A tryptophan, paired with a second among tyrosines and arginines, marked the binding site on the target, an insertion element IS402-like domain-containing protein from Bacilli.

The target sequence, possibly a single domain, was: MNYPSNPSRHQFELIRPDLEAARQSTRPRKYDLYDLFCAVAYVLKTGCQWRQLPADFPNWQSVYYYYRVWSEEQIIDEPSILDKCLKKLSLPYGKNNHARLKHLS

The starting minibinder, 63 residues long, was: MLDELLDELLERLSRARNKEEIREEKRRFRERFGEIIEEDDDEDEAEEVYDRFMEAYRERLRQ

Predicted structure:
């Protein structure tokens, strides 16, 4: 899995703790968190539908679940954890791109 | 499936007595949603169900 939308694994380690903390579930995770984030970044960059994710990504249902969890605002007037993470990695998708993707999907 | 989940959890949300219970119903919804969507291939249904629950959740927090 090697797409232009992918952060490096080193960059990803800067945000991994925040992404792990956002999911409070007792269920074991089926997929590598890096792979899930790369899939979300791919959708945000390309604007594709979730079910159109390339087959080498995790299944779209798992990706969508994490997208919803990470994009949820926890505090009024503050960015979501996803927005904060995209900003830390200097990715241009944080300017309401996921709101646009909800419209397109 | 997802629509049955939504109906069940909206009913539970309506009976929550305080903000602590309201937030617990969100946690419950997210966990159940994650389990069930693995068997669902309808992206539009998944989006609709999640949006409808979150709209009700936000309304309950305002009360």
């Amino acid at each position: 899995m090697n797409y232009p939308s992918n952060p490096s694994r080193h960059q990803f380690e800067l945000i991994r703790p925040d992404l792990e903390a956002a999911r409070q579930s007792t269920r074991p995770r089926k997929y590598d968190l890096y792979d899930l984030f790369c899939a979300v970044a791919y959708v945000l960059k390309t604007g594709c539908q979730w079910r159109q994710l390339p087959a080498d990504f995790p299944n779209w249902q798992s990706v969508y679940y994490y997208y919803r969890v990470w994009s949820e605002e926890q505090i009024i007037d503050e960015p979501s954890i996803l927005d904060k993470c995209l900003k830390k990695l200097s990715l241009p998708y944080g300017k309401n791109n996921h709101a646009r993707l909800k419209h397109l999907s | 499936m997802l629509d049955e989940l939504l109906d069940e959890l909206l009913e539970r949300l309506s009976r929550a007595r305080n903000k602590e219970e309201i937030r617990e119903e969100k946690r419950r919804f997210r966990e159940r949603f994650g389990e069930i969507i693995e068997e669902d291939d309808d992206e539009d249904e998944a989006e609709e169900v999640y949006d409808r629950f979150m709209e009700a959740y936000r309304e309950r927090l305002r009360q």

The binder faced the site with helices 2 and 3 and their connecting loop. All structures and binding effects here were predicted by computation, not measured at the bench.

The first design, G34E/E43Q, came out behind the start in the prediction. Binder G34 had hydrogen-bonded through its backbone to target R27, while E43 had lain against target W50 and W60 and paired with R51. The variant could not be placed reliably, so its contacts were unknown.

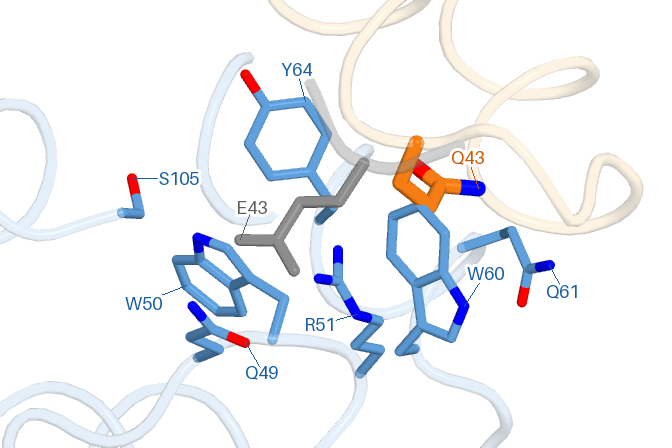
E43Q overlaid on the earlier pose, with the old side chain gray, the new one orange, and target residues including W50, R51 and W60 blue. Only one of the repeated predictions is pictured each time, with dashes for its possible hydrogen bonds; the text counts only contacts that most of the models share.

R30A/I37R fell far behind, also without a dependable binding mode. Alanine could not reproduce binder R30's salt bridge to target E72, and arginine put a charge where I37 had rested on target Q61. Either could have been costly.

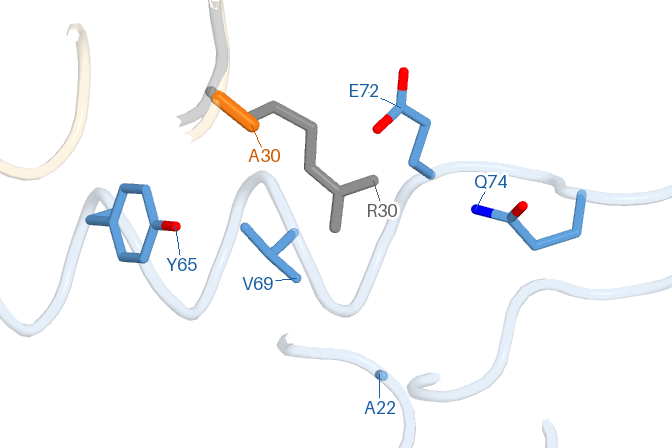
R30A on the earlier pose, near target A22, V69 and E72.

G34E/D41W was expected to be a weaker binder. The binder's loop aspartate had hydrogen-bonded to target W60, a role a bulky indole would probably fill poorly, though the new arrangement was uncertain.

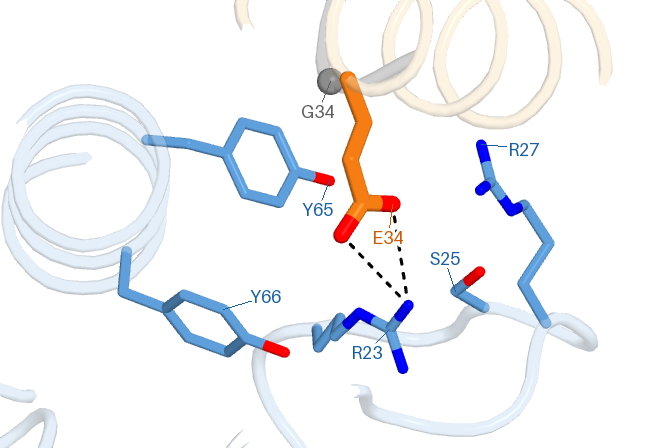
G34E beside target R23, R27 and Y65.

The prediction put E43F/A46Q behind, with no settled placement. Phenylalanine could not keep E43's hydrogen bonds to the backbone of target W50 and R51, and glutamine may have crowded target Y64, where alanine had fitted.

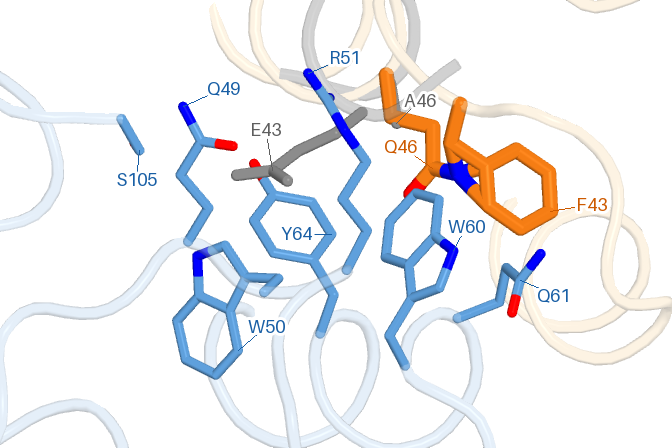
E43F/A46Q on the earlier pose, near target W50, W60 and Y64.

With F33L/D51N, predicted binding was much weaker and the geometry unclear. The binder gave up both an aromatic ring against target Y64 and the charge that had paired with target R68 and K102.

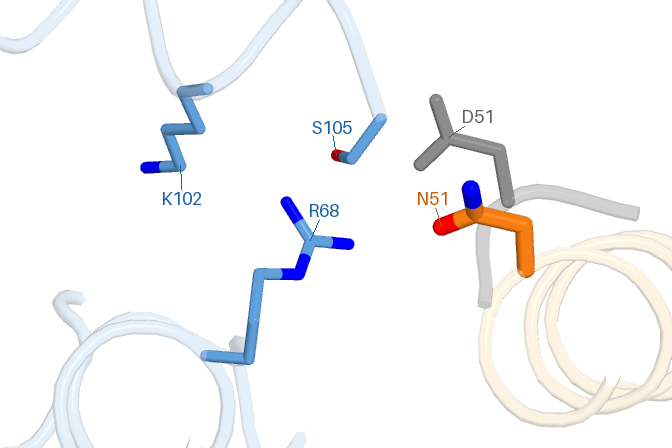
D51N with target R68, K102 and S105.

K26I/E43F trailed the start. Binder K26 had only grazed target E72 and Q74, making the loss of E43's hydrogen bonds the likelier cause, but no trustworthy structure confirmed it.

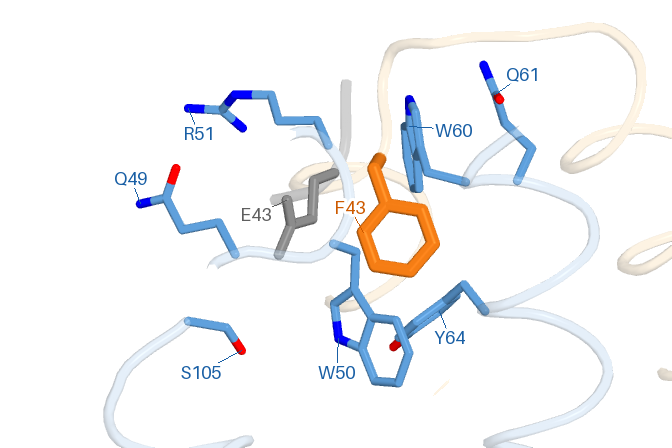
E43F on the earlier pose, beside target W50, R51 and W60.

I37W/D40L came out far behind. Both binder positions had met target Q61, I37 by packing and D40 through its backbone. The complex was poorly defined; my guess was that tryptophan needed too much room.

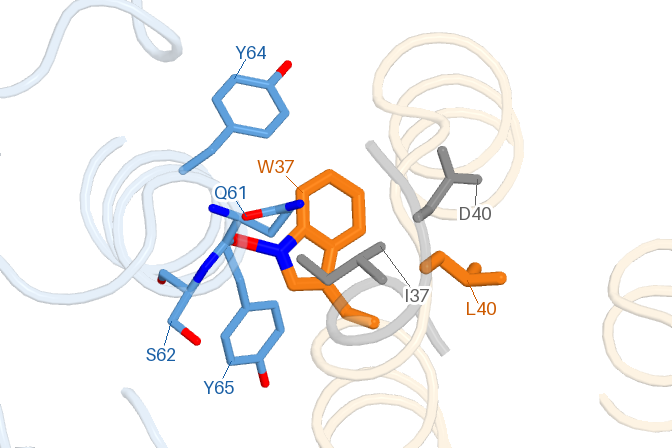
I37W/D40L near target Q61, Y64 and Y65.

Weaker binding was predicted for R30Y/E47M, whose placement was doubtful. Binder E47 had merely skimmed the target, whereas R30 had engaged target A22, V69 and E72, so suspicion fell on losing the arginine.

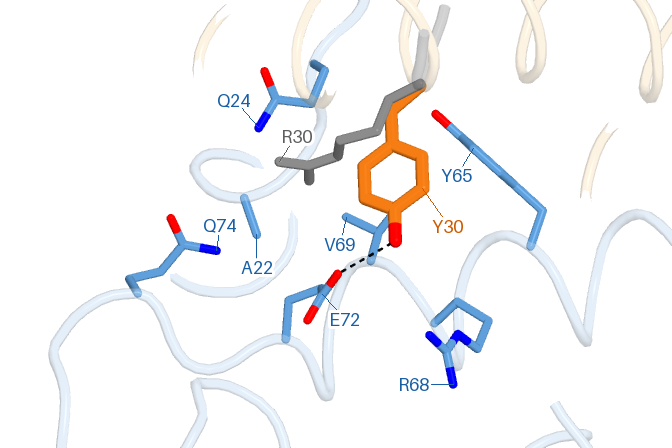
R30Y among target A22, V69 and E72.

E47D/D51Q also lost ground, leaving the start as the working design. Shortening one helix 3 acid and neutralizing another plausibly made a poorer match for target R68 and K102, although no reliable complex emerged.

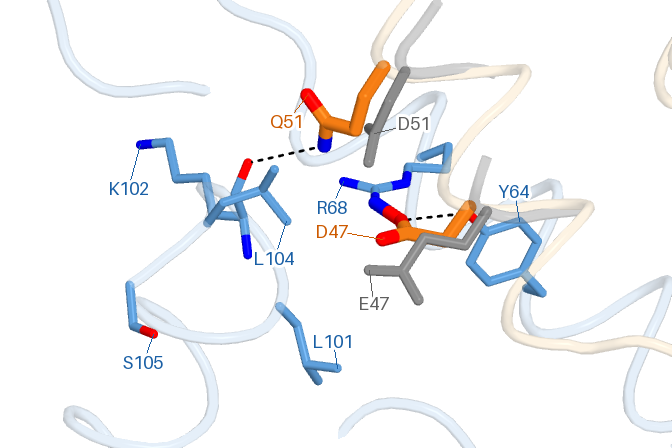
E47D/D51Q with target Y64, R68 and K102.

G34E/M54F came out ahead in the prediction and became the working design. In place of glycine's backbone bond to target R27, E34 formed a salt bridge with target R23 and leaned on Y65, a ring that binder R30 and F33 now also reached. F54 lay against target E72, as methionine had. G34E had twice fallen behind with other partners, so either those partners had masked its value or F54 mattered here.

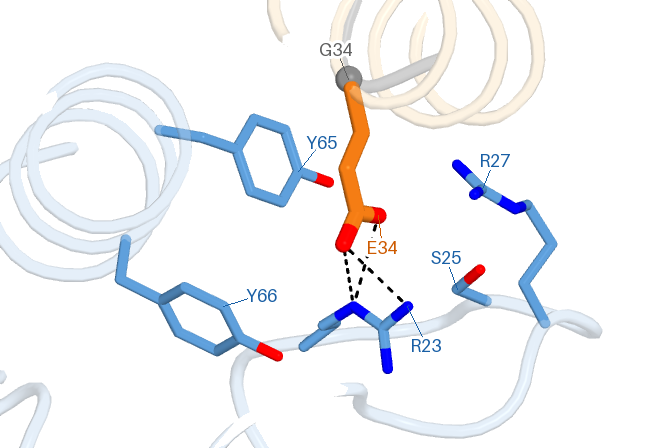
G34E with target R23, R27 and Y65.

D40V/R58Y was expected to bind more strongly still, and both changes were kept. V40 preserved the bond to target Q61, which needed only its backbone. Binder R58 had made no lasting contact, but tyrosine reached target I76 and hydrogen-bonded to the backbone of E73, possibly extending the interface. Elsewhere, binder R30 gained a bond to the backbone of target R23, and binder E35 eased away from target R27.

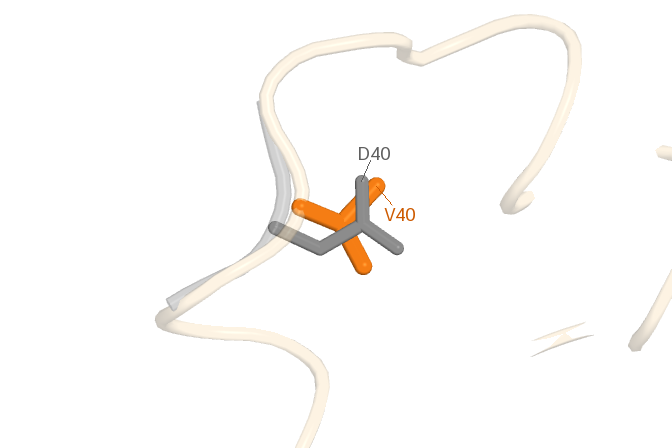
D40V, with no target residue near enough to draw.

R30K/E35I dropped far behind the working design and had no convincing placement. Binder E35 was by now marginal to the interface. Lysine kept R30's charge but lacked its branched guanidinium, which may have been needed to bridge target E72 and the backbone of A22 and R23.

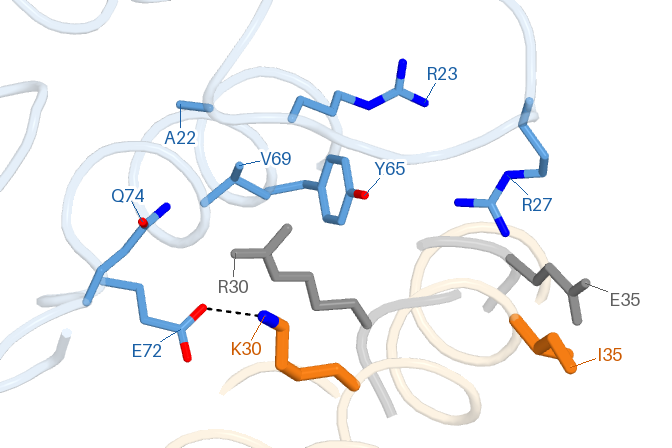
R30K/E35I near target A22, R23, R27 and E72.

For E43Q/E55R, the prediction was weaker binding. Q43 kept the hydrogen bonds to the backbone of target W50 and R51, and binder position 55 made no persistent contact before or after. Contacts elsewhere came and went without clearly explaining the result.

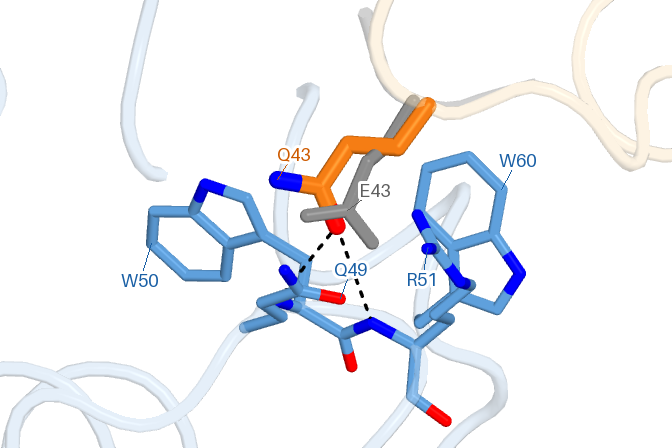
E43Q beside target Q49, W50, R51 and W60.

E31Y/E43Q moved ahead and became the working design. Binder E31 had only brushed target T26 and R27; Y31 lay against that arginine and bonded to it through its own backbone. Q43 held the same backbone bonds as glutamate and nestled against target W50, R51 and W60. Since the previous design shared E43Q, the difference lay in adding Y31, omitting R55, or both. An aromatic ring generally suits arginine's flat, charged end.

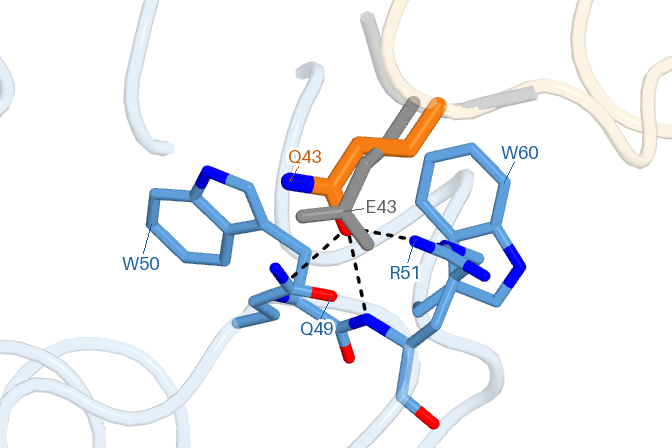
E43Q among target Q49, W50, R51 and W60.

E34F/F54M was predicted to be a much weaker binder. F34 touched target R27 and Y65 but lost the salt bridges E34 now made to target R23 and R27, and binder Y31 lost its hold on that loop. M54 still met target E72, which pointed toward the missing charge without proving it.

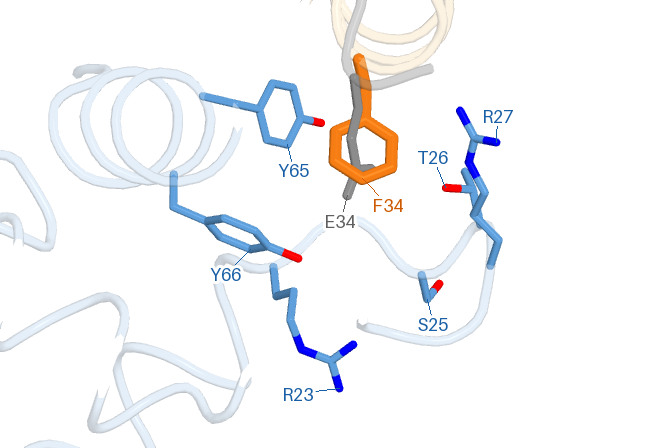
E34F near target R23, R27 and Y65.

I36L/A46V finished far behind, with no credible binding mode. Binder I36 had lacked steady contact and A46 had scarcely reached target W60 and Y64, so the contacts explained little. Branched valine may have suited helix 3 poorly.

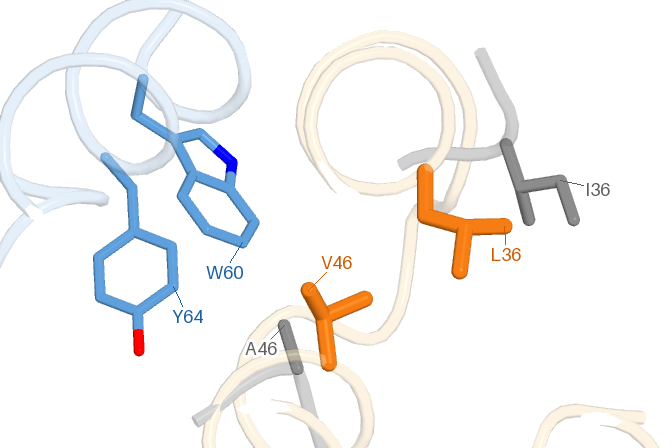
I36L/A46V on the earlier pose, with target W60 and Y64.

Much weaker binding was expected of R27H/Q43S, whose complex was unresolved. The binder's own R27 had not engaged the target steadily. Serine was probably too short to reach the backbone of target W50 and R51 as glutamine had.

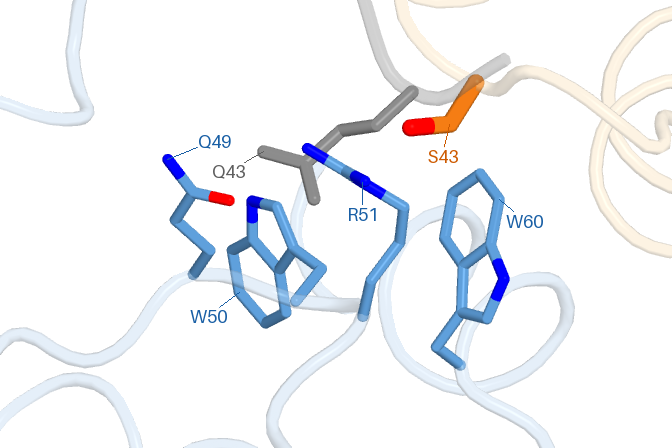
Q43S on the earlier pose, near target W50, R51 and W60.

E34A/E38Q landed far behind. A34 still touched target Y65 but could not pair with the arginines, while Q38 traded a salt bridge to target K30 for hydrogen bonds to N59 and S62. Binder K26, Y31 and F33 lost contacts too. Neutral side chains seemed poor substitutes for acids along this basic loop.

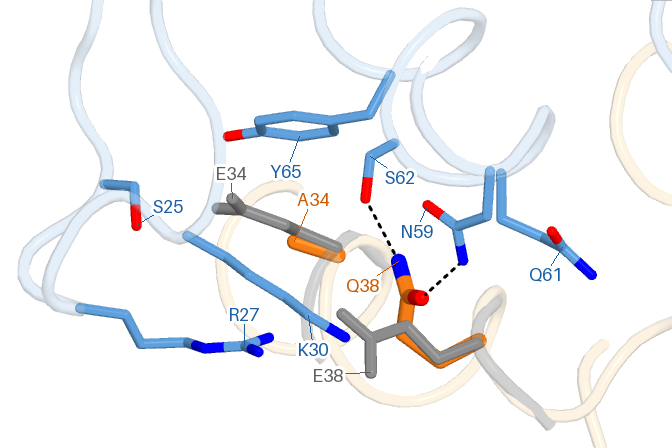
E34A/E38Q with target R27, K30, N59, S62 and Y65.

The prediction placed Y31M/E34L far behind as well. M31 let go of target R27 and only grazed T26, and L34 kept the contact with target Y65 but no salt bridges. Hydrophobic contact alone again appeared insufficient.

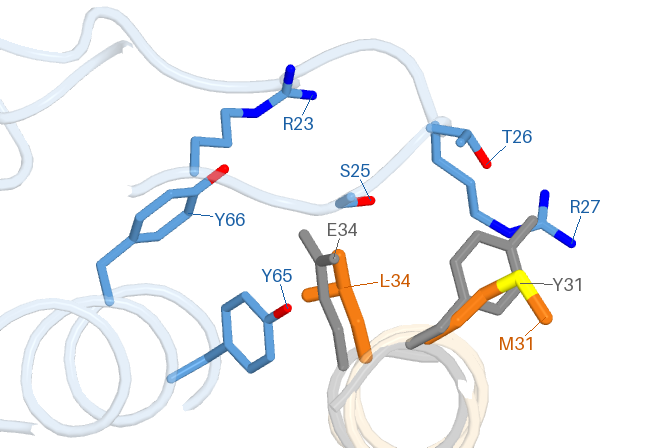
Y31M/E34L beside target R23, T26, R27 and Y65.

The best design overall carried E31Y/G34E/D40V/E43Q/M54F/R58Y and came out far ahead of the start, with a confidently predicted interface.

Its sequence was: MLDELLDELLERLSRARNKEEIREEKRRFRYRFEEIIEEVDDQDEAEEVYDRFFEAYYERLRQ

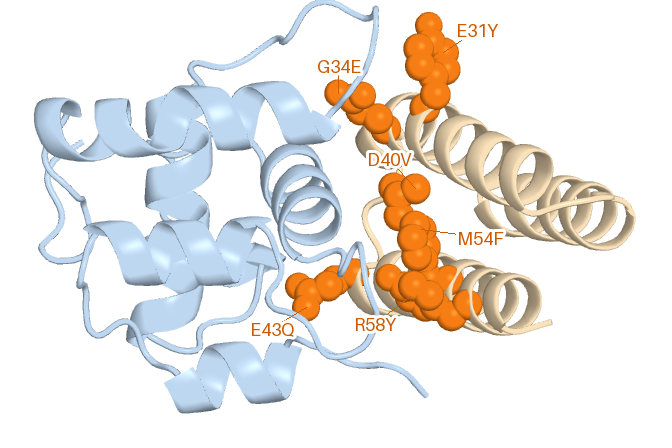
The final complex, target pale blue and binder pale orange, with side chains that differ from the start as orange spheres.

Along binder helix 2, the predictions favored arginine at 30, spanning target E72 and the backbone of A22; tyrosine at 31 against target R27; and acids at 34 and 38, facing target R23, R27 and K30. Binder F33 supplied a ring for target Y64 and Y65, and I37 a moderately sized hydrophobe for target Q61, which binder position 40 held through its backbone.

On helix 3, they favored a long polar side chain at 43, glutamine or glutamate, to reach the target backbone at W50 and R51. Binder Y50 and an acid at 51 met target R68, and F54 covered target E72. Tyrosine at 58 was less certain, as its contacts did not persist in the final model. Because changes came in pairs, these assignments remained inferences, but the predictions argued against replacing binder R30, even with lysine, removing the acids at 34, 38 or 51, adding bulk at 37 or 46, or making 43 aromatic or short.